# Reading an antibody interface on the delta subunit of 2-oxoglutarate ferredoxin oxidoreductase

The surface this antibody Fv covers is a hydrophobic patch of valine, proline, isoleucine and phenylalanine, spread over helices and loops and bordered by lysine, histidine and arginine. It belongs to the target, the delta subunit of a bacterial 2-oxoglutarate ferredoxin oxidoreductase. Every structure and binding outcome here is computed, and none is measured.

Target sequence: MEPKVIIDEERCKSCGLCVSVCPKHVLRISDRINLKGYHPVELFDNEGCISCGFCYIICPDRAIVEVRRPEKAQV

Starting antibody: VH: QVQLVQSGAEVKKPGASVKVSCKAFGYTFTDDWMHWVRQAPGQGLEWVGWIDPYNGNTNYAQKFQGRVTMTRDTSISTAYMELSRLRSDDTAVYYCARIEQVGEYNLAMVYWGQGTMVTVSS VL: DIQMTQSPSSVSASVGDRVTIACRASQSVSDYLNWYQQRPGKAPQLLIYAADDLHSGVPSRFSGSGSGTDFTLTINSLQPEDFATYYCQQYPPTSRTFGGGTKLEIK

Structure prediction before any mutation:
């Protein structure tokens, strides 16, 4: 399944705001180190993500590039 | 069946503090955020803040920052809201409300407690 | 915080009428907008989420529309049980703000 949250890891500065606002607790700060020396956030439970967009809205560094959501059912 | 049961009505004097409780039944308490909303007599709804019972993280409306504290006790599935330095205009019904997923990607306050009347008078 | 402005503050209408209630946000909230109904002496109940999606069990005479800053709730063919106060609410992660409410009274 395609990731519901698209992350540009090189923009992430490990602030943890997106982790703190995630209502489903599907984000965490990873063990990886990006080119600037920060541990980027990762989506570790794609199935648990509900695509609410809170992480996108809160990120001060625009590291959350996109939140994908399923199309609404037609009437 | 999901139910939120709040503590009873309180009468307080200006300058005191009040602590309202909200006990959750019928779901895993740590799964969903708990919101607090108040309503002064004859007035509209006013969001006070939320707590994430999973980790204890909180977010408060700017108006209440510095006067409100939200906590929880996961062993008894209970959330708390404490409001300090009470004034007469804090007289209101205080609701807890559980955020819940609705539809595919949305969140809303679906389940509400019965409300707790807090009266602040000299 | 985002300010939500609701109009009218009250409306008087008859059973069978069509009523439209407006809600305006001070900044774009996309479709992150819910509508609640509150009957006298009761806690609020969710009517509409995501601006235009009916919550389970809500009659089809209720509908919502809008995105961004301007939203409406429409009630077609009012029923006696619809006389209540209606609130819009935005729900971005940093704050949740309600509109001032619209009281719908029987004429």
């Amino acid at each position: 399944m395609e990731p519901k949250v698209i992350i540009d890891e090189e923009r992430c500065k490990s602030c943890g705001l997106c982790v703190s606002v995630c209502p489903k607790h599907v984000l965490r700060i990873s063990d990886r180190i990006n080119l600037k020396g920060y541990h980027p956030v990762e989506l570790f439970d794609n199935e648990g993500c509900i695509s609410c967009g809170f992480c996108y809205i809160i990120c001060p560094d625009r590291a959350i590039v996109e939140v994908r959501r399923p199309e609404k059912a037609q009437v | 069946q999901v139910q939120l049961v709040q503590s009873g009505a309180e009468v307080k004097k200006p300058g005191a503090s009040v602590k309202v409780s909200c006990k959750a039944f019928g779901y895993t308490f740590t799964d969903d955020w708990m919101h607090w909303v108040r309503q002064a007599p004859g007035q509209g709804l006013e969001w006070v803040g939320w707590i994430d019972p999973y980790n204890g993280n909180t977010n408060y409306a700017q108006k209440f920052q510095g006067r409100v504290t939200m906590t929880r006790d996961t062993s008894i599935s209970t959330a708390y809201m404490e409001l300090s330095r009470l004034r007469s205009d804090d007289t209101a019904v205080y609701y807890c409300a559980r955020i819940e997923q609705v539809g595919e990607y949305n969140l809303a306050m679906v389940y509400w407690g019965q409300g707790t009347m807090v009266t602040v008078s000299s | 915080d985002i300010q939500m402005t609701q109009s009218p503050s009250s409306v008087s209408a008859s059973v069978g009428d069509r009523v439209t209630i407006a809600c305006r946000a001070s900044q774009s909230v996309s479709d992150y907008l819910n509508w609640y109904q509150q009957r006298p002496g009761k806690a609020p109940q969710l009517l509409i989420y995501a601006a235009d999606d009916l919550h389970s069990g809500v009659p089809s005479r209720f509908s919502g529309s809008g995105s961004g800053t301007d939203f409406t709730l429409t009630i077609n063919s009012l029923q006696p049980e619809d006389f209540a106060t209606y609130y819009c609410q935005q729900y971005p992660p940093t704050s949740r703000t309600f509109g001032g409410g619209t009281k719908l009274e029987i004429k």

Antibody residues carry H: for the heavy chain or L: for the light chain, and target residues have no prefix. Numbering is sequential along each chain.

At the start, H:W33, H:L107, L:Y91 and L:P93 surround the target's F54. Among the polar contacts, H:D32 forms a salt bridge with K24, H:D52 hydrogen-bonds to H25, and H:Y105 to R69. Each mutant is made from, and compared with, the working design, meaning the best one so far.

## H:W33Y

Would H:W33Y hurt the antibody's grip on the target?

Result: Yes, predicted binding is far weaker. In CDR-H1, the tryptophan lies against V21, P23 and F54. The tyrosine mutant cannot be placed reliably on the target, so there are no new contacts to explain the drop. Tryptophan stays.

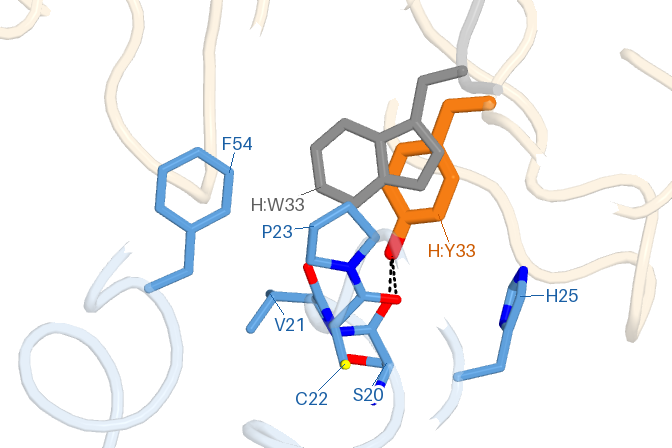
H:W33Y, with the old side chain in gray, the new one in orange, and target residues including V21, P23 and F54 in blue. Here and below, any dashes link polar atoms that lie close in one sampled model; only those that persist from model to model count as bonds in the text.

## L:P92G

Is the effect of L:P92G on affinity positive, negative, or null?

Result: Positive, and the predicted gain is large. This CDR-L3 proline has no lasting contact with the target, and glycine only grazes F54. The benefit may come from removing bulk or freeing the backbone, letting the neighbors L:Y91 and L:P93 settle against the patch. L:P92G enters the working design.

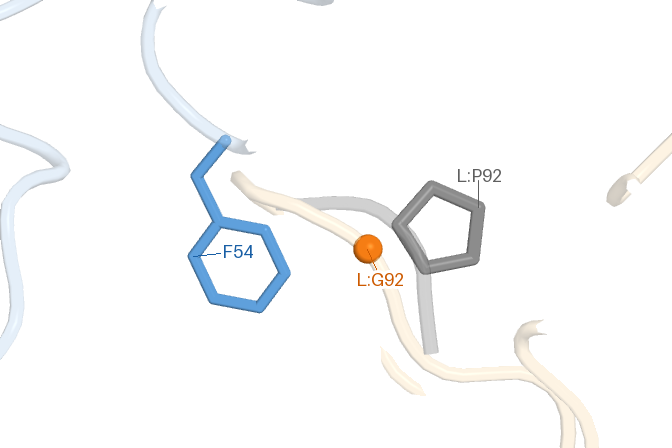
L:P92G with the target's F54.

## H:I99F

If we introduce H:I99F, should we expect the antibody to improve?

Result: Yes, improvement is expected. Isoleucine at this CDR-H3 position makes no stable target contact, whereas phenylalanine rests against F54. The longer, aromatic side chain probably fills space beside the target's ring. H:I99F is carried forward.

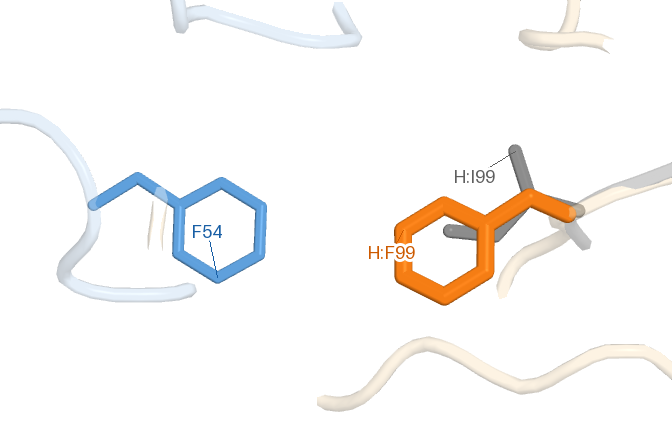
H:I99F with the target's F54.

## H:D52F and H:Y105R

Does the mutant with H:D52F and H:Y105R retain, exceed, or fall short of the working design's binding?

Result: It falls far short in the prediction. In CDR-H2, H:F52 still touches H25 but cannot make the aspartate's hydrogen bond. In CDR-H3, a tyrosine lying against S51 and R69 becomes an arginine, putting positive charge next to the positive R69. L:Y32 also loses its packing against C52. The lost bond and charge repulsion are both plausible causes, and neither mutation is kept.

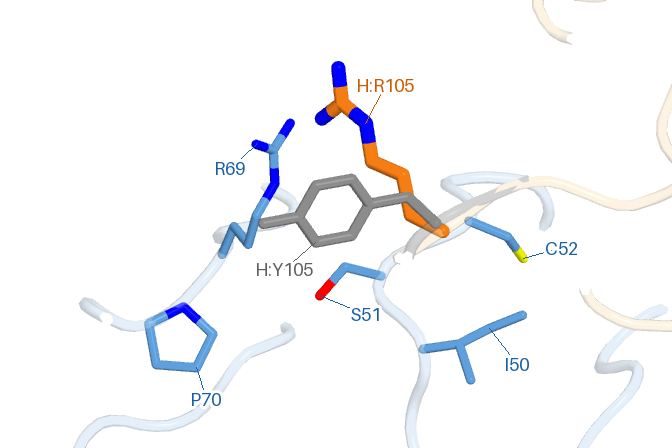
H:Y105R with target residues including S51, R69 and P70.

## L:P93W

Would L:P93W loosen the antibody's hold?

Result: Yes, modelled binding weakens sharply. The CDR-L3 proline nestles among V21, F54, I57 and I58, while tryptophan reaches only I57. New contacts appear, including a salt bridge from L:D31 to R69, but H:D32 loses K24, H:F99 loses F54 and H:L107 loses P23. The large ring seems to displace the antibody, and proline stays.

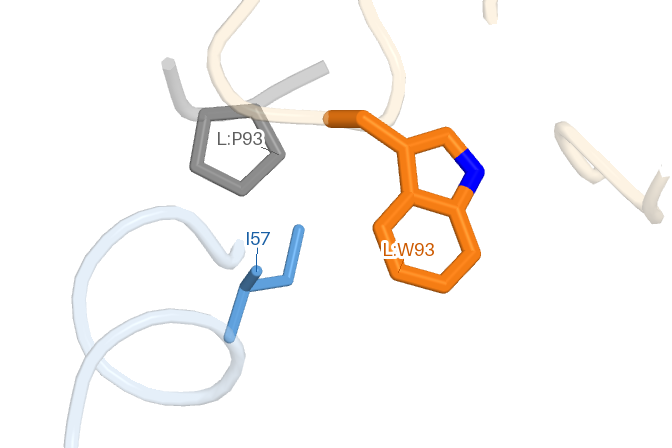
L:P93W with the target's I57, the old antibody laid onto the new pose.

## H:Y105N

Is the effect of H:Y105N on affinity positive, negative, or null?

Result: Null, as computed. The tyrosine's contact with S51 goes, but asparagine stays against R69 and hydrogen-bonds both to it and to the I50 backbone. These polar bonds may compensate for the missing ring. The working design keeps tyrosine.

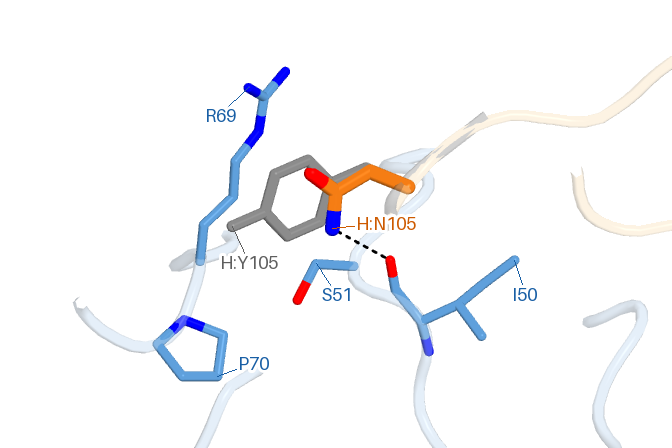
H:Y105N with the target's I50, S51, R69 and P70.

## H:L107F and L:P93N

Should we expect H:L107F with L:P93N to improve the antibody?

Result: No, expect a decline. In CDR-H3, phenylalanine keeps the leucine's contacts with P23, I50 and F54 and adds C52. Asparagine, however, gives up the proline's whole hydrophobic seat. L:Y32 gains a hydrogen bond to R69, while the H:D32 salt bridge to K24 breaks. Losing the proline is a likely contributor, though the pair does not isolate it. Both mutations are dropped.

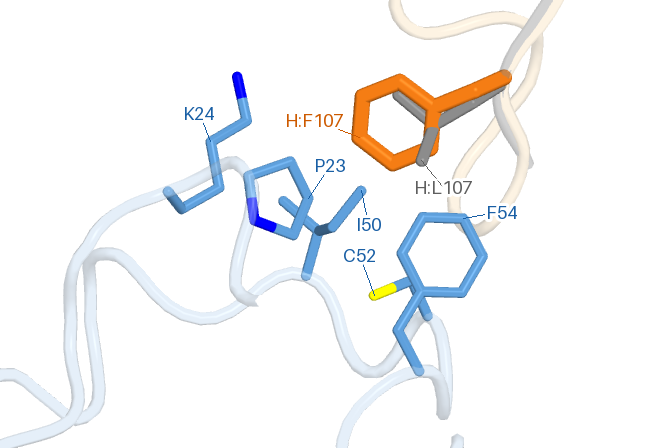
H:L107F with target residues including P23, I50, C52 and F54.

## H:W33A

Does H:W33A retain, exceed, or fall short of the working design's binding?

Result: It retains about the same predicted binding. Alanine gives up the tryptophan's contacts with V21, P23 and F54, so the ring appears dispensable here. The contacts do not explain why alanine is tolerated when tyrosine, tried in the starting design, is not. The working design is unchanged.

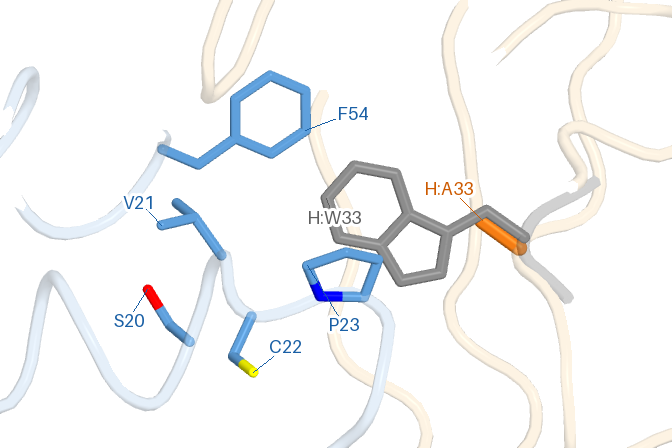
H:W33A with target residues including V21, P23 and F54.

## H:N55R and H:Q101L

Would H:N55R with H:Q101L hurt the antibody's grip?

Result: Yes, binding is predicted to weaken. In CDR-H2, arginine leans on H25, which asparagine only brushes. In CDR-H3, leucine meets I50 just as glutamine does. H:N57 also gains a hydrogen bond to the S20 backbone, so the contacts leave the decline unexplained. Neither mutation is kept.

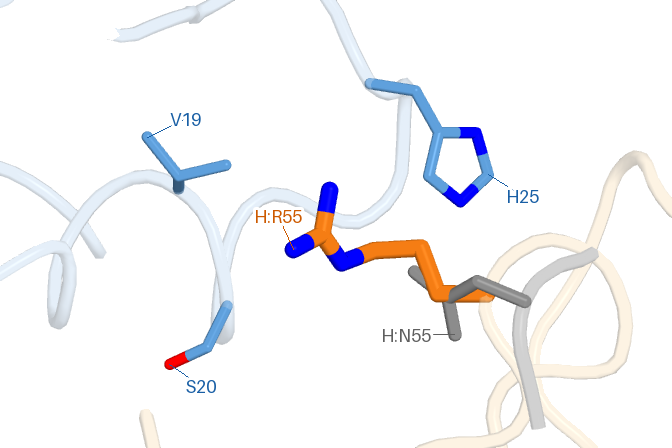
H:N55R with the target's V19, S20 and H25.

## H:N106Y and L:R96Y

Is the joint effect of H:N106Y and L:R96Y on affinity positive, negative, or null?

Result: Positive, in the prediction. In CDR-H3, H:N106 only skims R69, whereas tyrosine lies against it and forms a hydrogen bond. In CDR-L3, both arginine and tyrosine just graze F54, but the swap removes a positive charge near the hydrophobic patch. Either change could outweigh the packing lost between H:L107 and P23 and between L:Y32 and C52. Both join the working design.

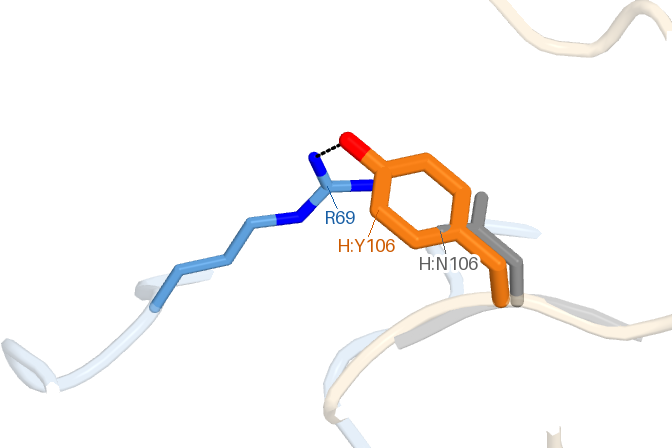
H:N106Y with the target's R69.

## H:W33D and H:L107E

If we introduce H:W33D and H:L107E, should we expect improvement?

Result: No, expect a steep decline. Aspartate loses the tryptophan's contacts with V21, P23 and F54. Glutamate touches P23 and I50 but lacks the leucine's contact with F54. H:F99 also parts from F54, and L:Y32 trades packing against I57 for C52. Carboxylates are costly to strip of water, so they probably suit this nonpolar surface poorly, though their separate effects are unknown. The pair is set aside.

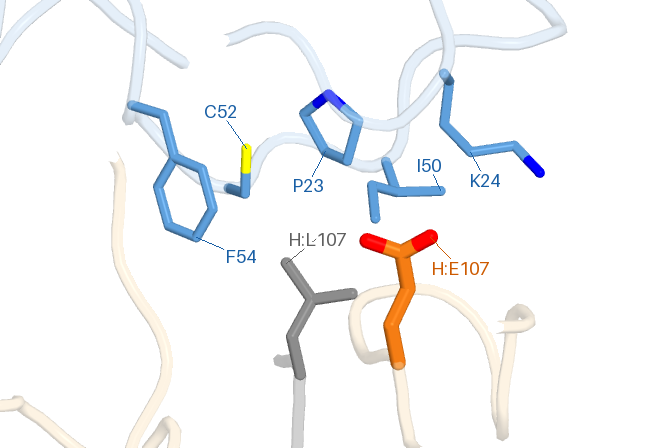
H:L107E with target residues including P23, I50 and F54.

## H:Y105L and L:P93M

Does the mutant with H:Y105L and L:P93M match, exceed, or fall short of the working design?

Result: Its computed binding falls far short. Leucine touches I50, R69 and P70 but loses the hydrogen bond that tyrosine now makes to the P70 backbone. Methionine keeps only I57 of the proline's partners. Despite some new contacts elsewhere, H:F99 and H:L107 leave F54 and the H:D32 salt bridge breaks. The resemblance to L:P93W suggests that replacing proline matters, without clearing H:Y105L. Neither is kept.

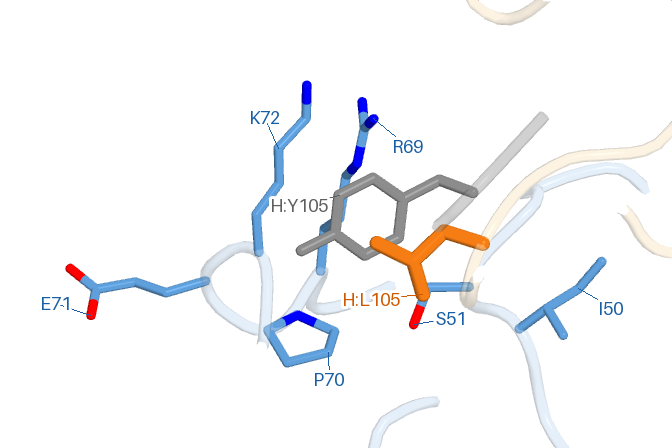
H:Y105L with target residues including I50, R69 and P70.

## H:Y105W

Would H:Y105W weaken the antibody's hold?

Result: No, predicted binding holds steady. Tryptophan gives up the hydrogen bond to the P70 backbone, stays against R69 and reaches S51 and K72. As with asparagine, one set of contacts seems able to stand in for another. Tyrosine remains.

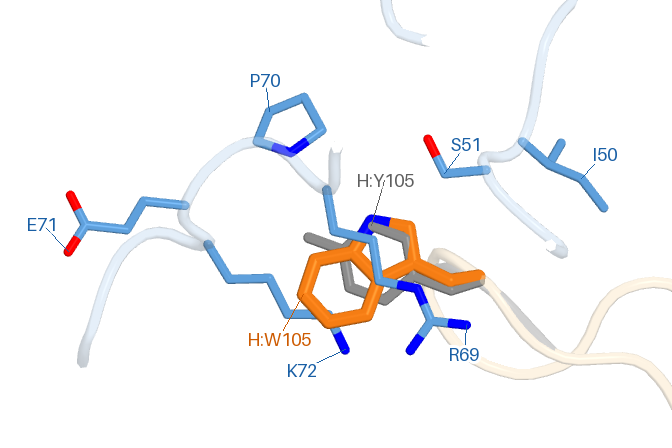
H:Y105W with target residues including S51, R69, P70 and K72.

## H:F99Y and L:Y91H

Is the effect of H:F99Y with L:Y91H positive, negative, or null?

Result: Null for modelled affinity. H:Y99 meets F54 as phenylalanine does, while histidine in CDR-L3 reduces the L:Y91 contact with F54 to a light touch. H:L107 regains P23, and L:Y32 again rests against C52. Gains and losses may cancel, and the working design stays as it is.

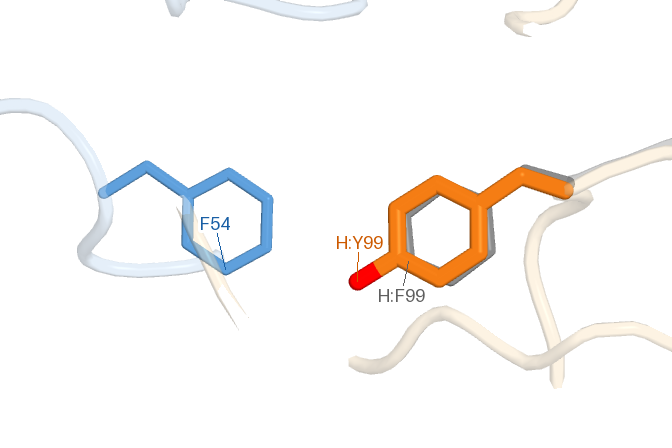
H:F99Y with the target's F54.

## L:G92L

Should we expect L:G92L to improve the antibody?

Result: No, a decline is expected. Glycine only brushes F54, and leucine adds a contact with I57, but neighboring L:P93 loses V21 and I58. The added side chain appears to lever the proline partly out of its seat. Glycine stays.

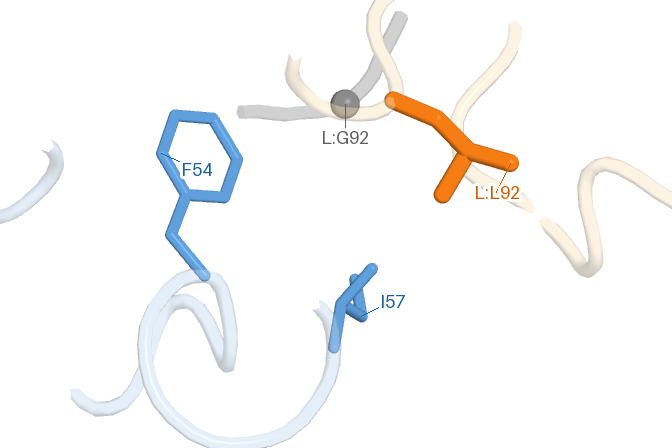
L:G92L with the target's F54 and I57.

## H:Y54N

Does H:Y54N retain, exceed, or fall short of the working design's binding?

Result: It is predicted to retain it. Tyrosine and asparagine at this CDR-H2 position both lie against H25, suggesting that the contact needs no aromatic ring. The mutation is not carried forward.

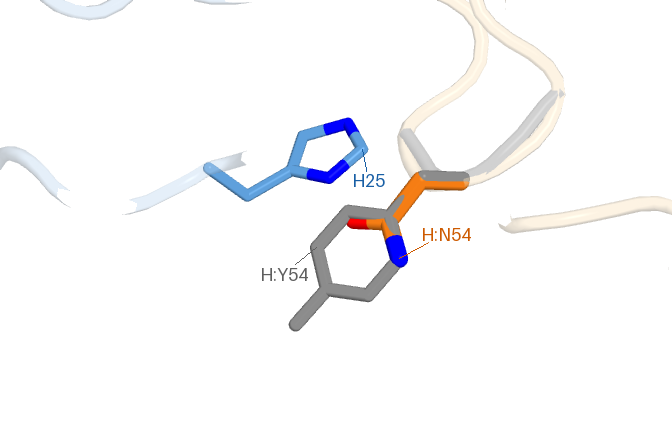
H:Y54N with the target's H25.

## L:G92F

Would L:G92F hurt the antibody's grip on the target?

Result: Yes, computed binding is much weaker. Where glycine grazes F54, phenylalanine presses against I57, and L:P93 again loses V21 and I58. A new salt bridge from H:E104 to K72 and renewed contact between H:L107 and P23 do not compensate. Proline, leucine and phenylalanine all trail glycine here, which suggests a need for minimal bulk or a flexible backbone. Glycine is kept.

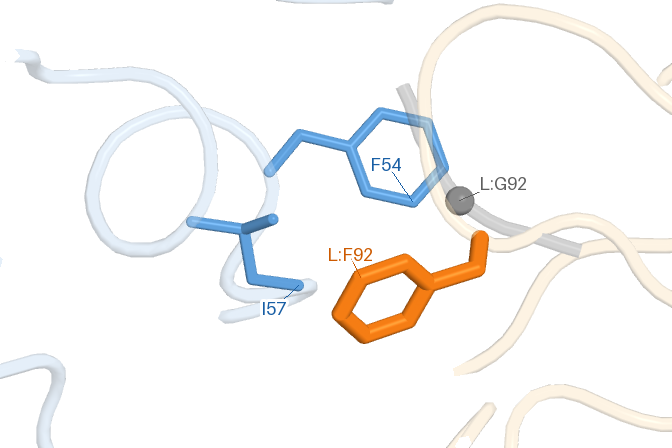
L:G92F with the target's F54 and I57.

## The design with H:I99F, H:N106Y, L:P92G and L:R96Y

The best design overall carries these four mutations. Its interface is modelled with confidence, and it is predicted to bind far better than the start.

Final antibody: VH: QVQLVQSGAEVKKPGASVKVSCKAFGYTFTDDWMHWVRQAPGQGLEWVGWIDPYNGNTNYAQKFQGRVTMTRDTSISTAYMELSRLRSDDTAVYYCARFEQVGEYYLAMVYWGQGTMVTVSS VL: DIQMTQSPSSVSASVGDRVTIACRASQSVSDYLNWYQQRPGKAPQLLIYAADDLHSGVPSRFSGSGSGTDFTLTINSLQPEDFATYYCQQYGPTSYTFGGGTKLEIK

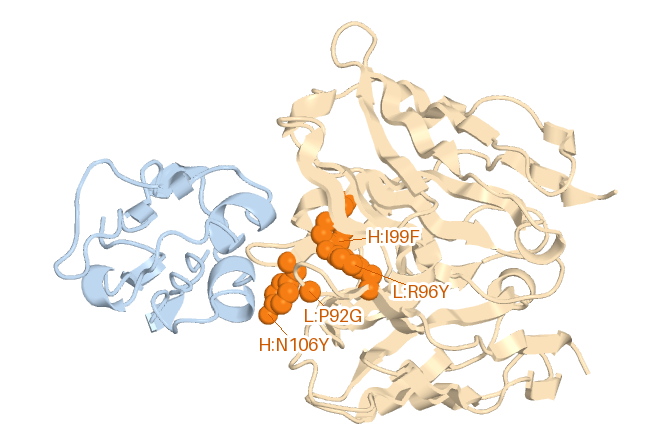
The whole final complex, with the target in pale blue, the antibody in pale orange and the side chains that differ from the start as orange spheres.

## What this target wants from a binder

The predictions favor a snug, uncharged surface around F54. Proline at L:93 fits among V21, F54, I57 and I58, and does best with glycine beside it at L:92. An aromatic ring at H:99 meets F54, supported by leucine at H:107 and tyrosines at L:32 and L:91.

Around that core, the favored design pairs H:D32 with K24 and H:D52 with H25. It also places tyrosine at H:106 against R69, a gain seen only together with L:R96Y. Other positions allow some latitude: H:105 accepts tyrosine, asparagine or tryptophan, and H:54 accepts asparagine. H:33 is harder to read, tolerating alanine in one background but not tyrosine in another.

The predictions argue against bulk at L:92 and against replacing L:P93. Paired mutations also caution, less directly, against acids facing the hydrophobic patch, positive charge beside R69 and losing the hydrogen bond to H25. New contacts elsewhere are not expected to rescue a design that unseats the core.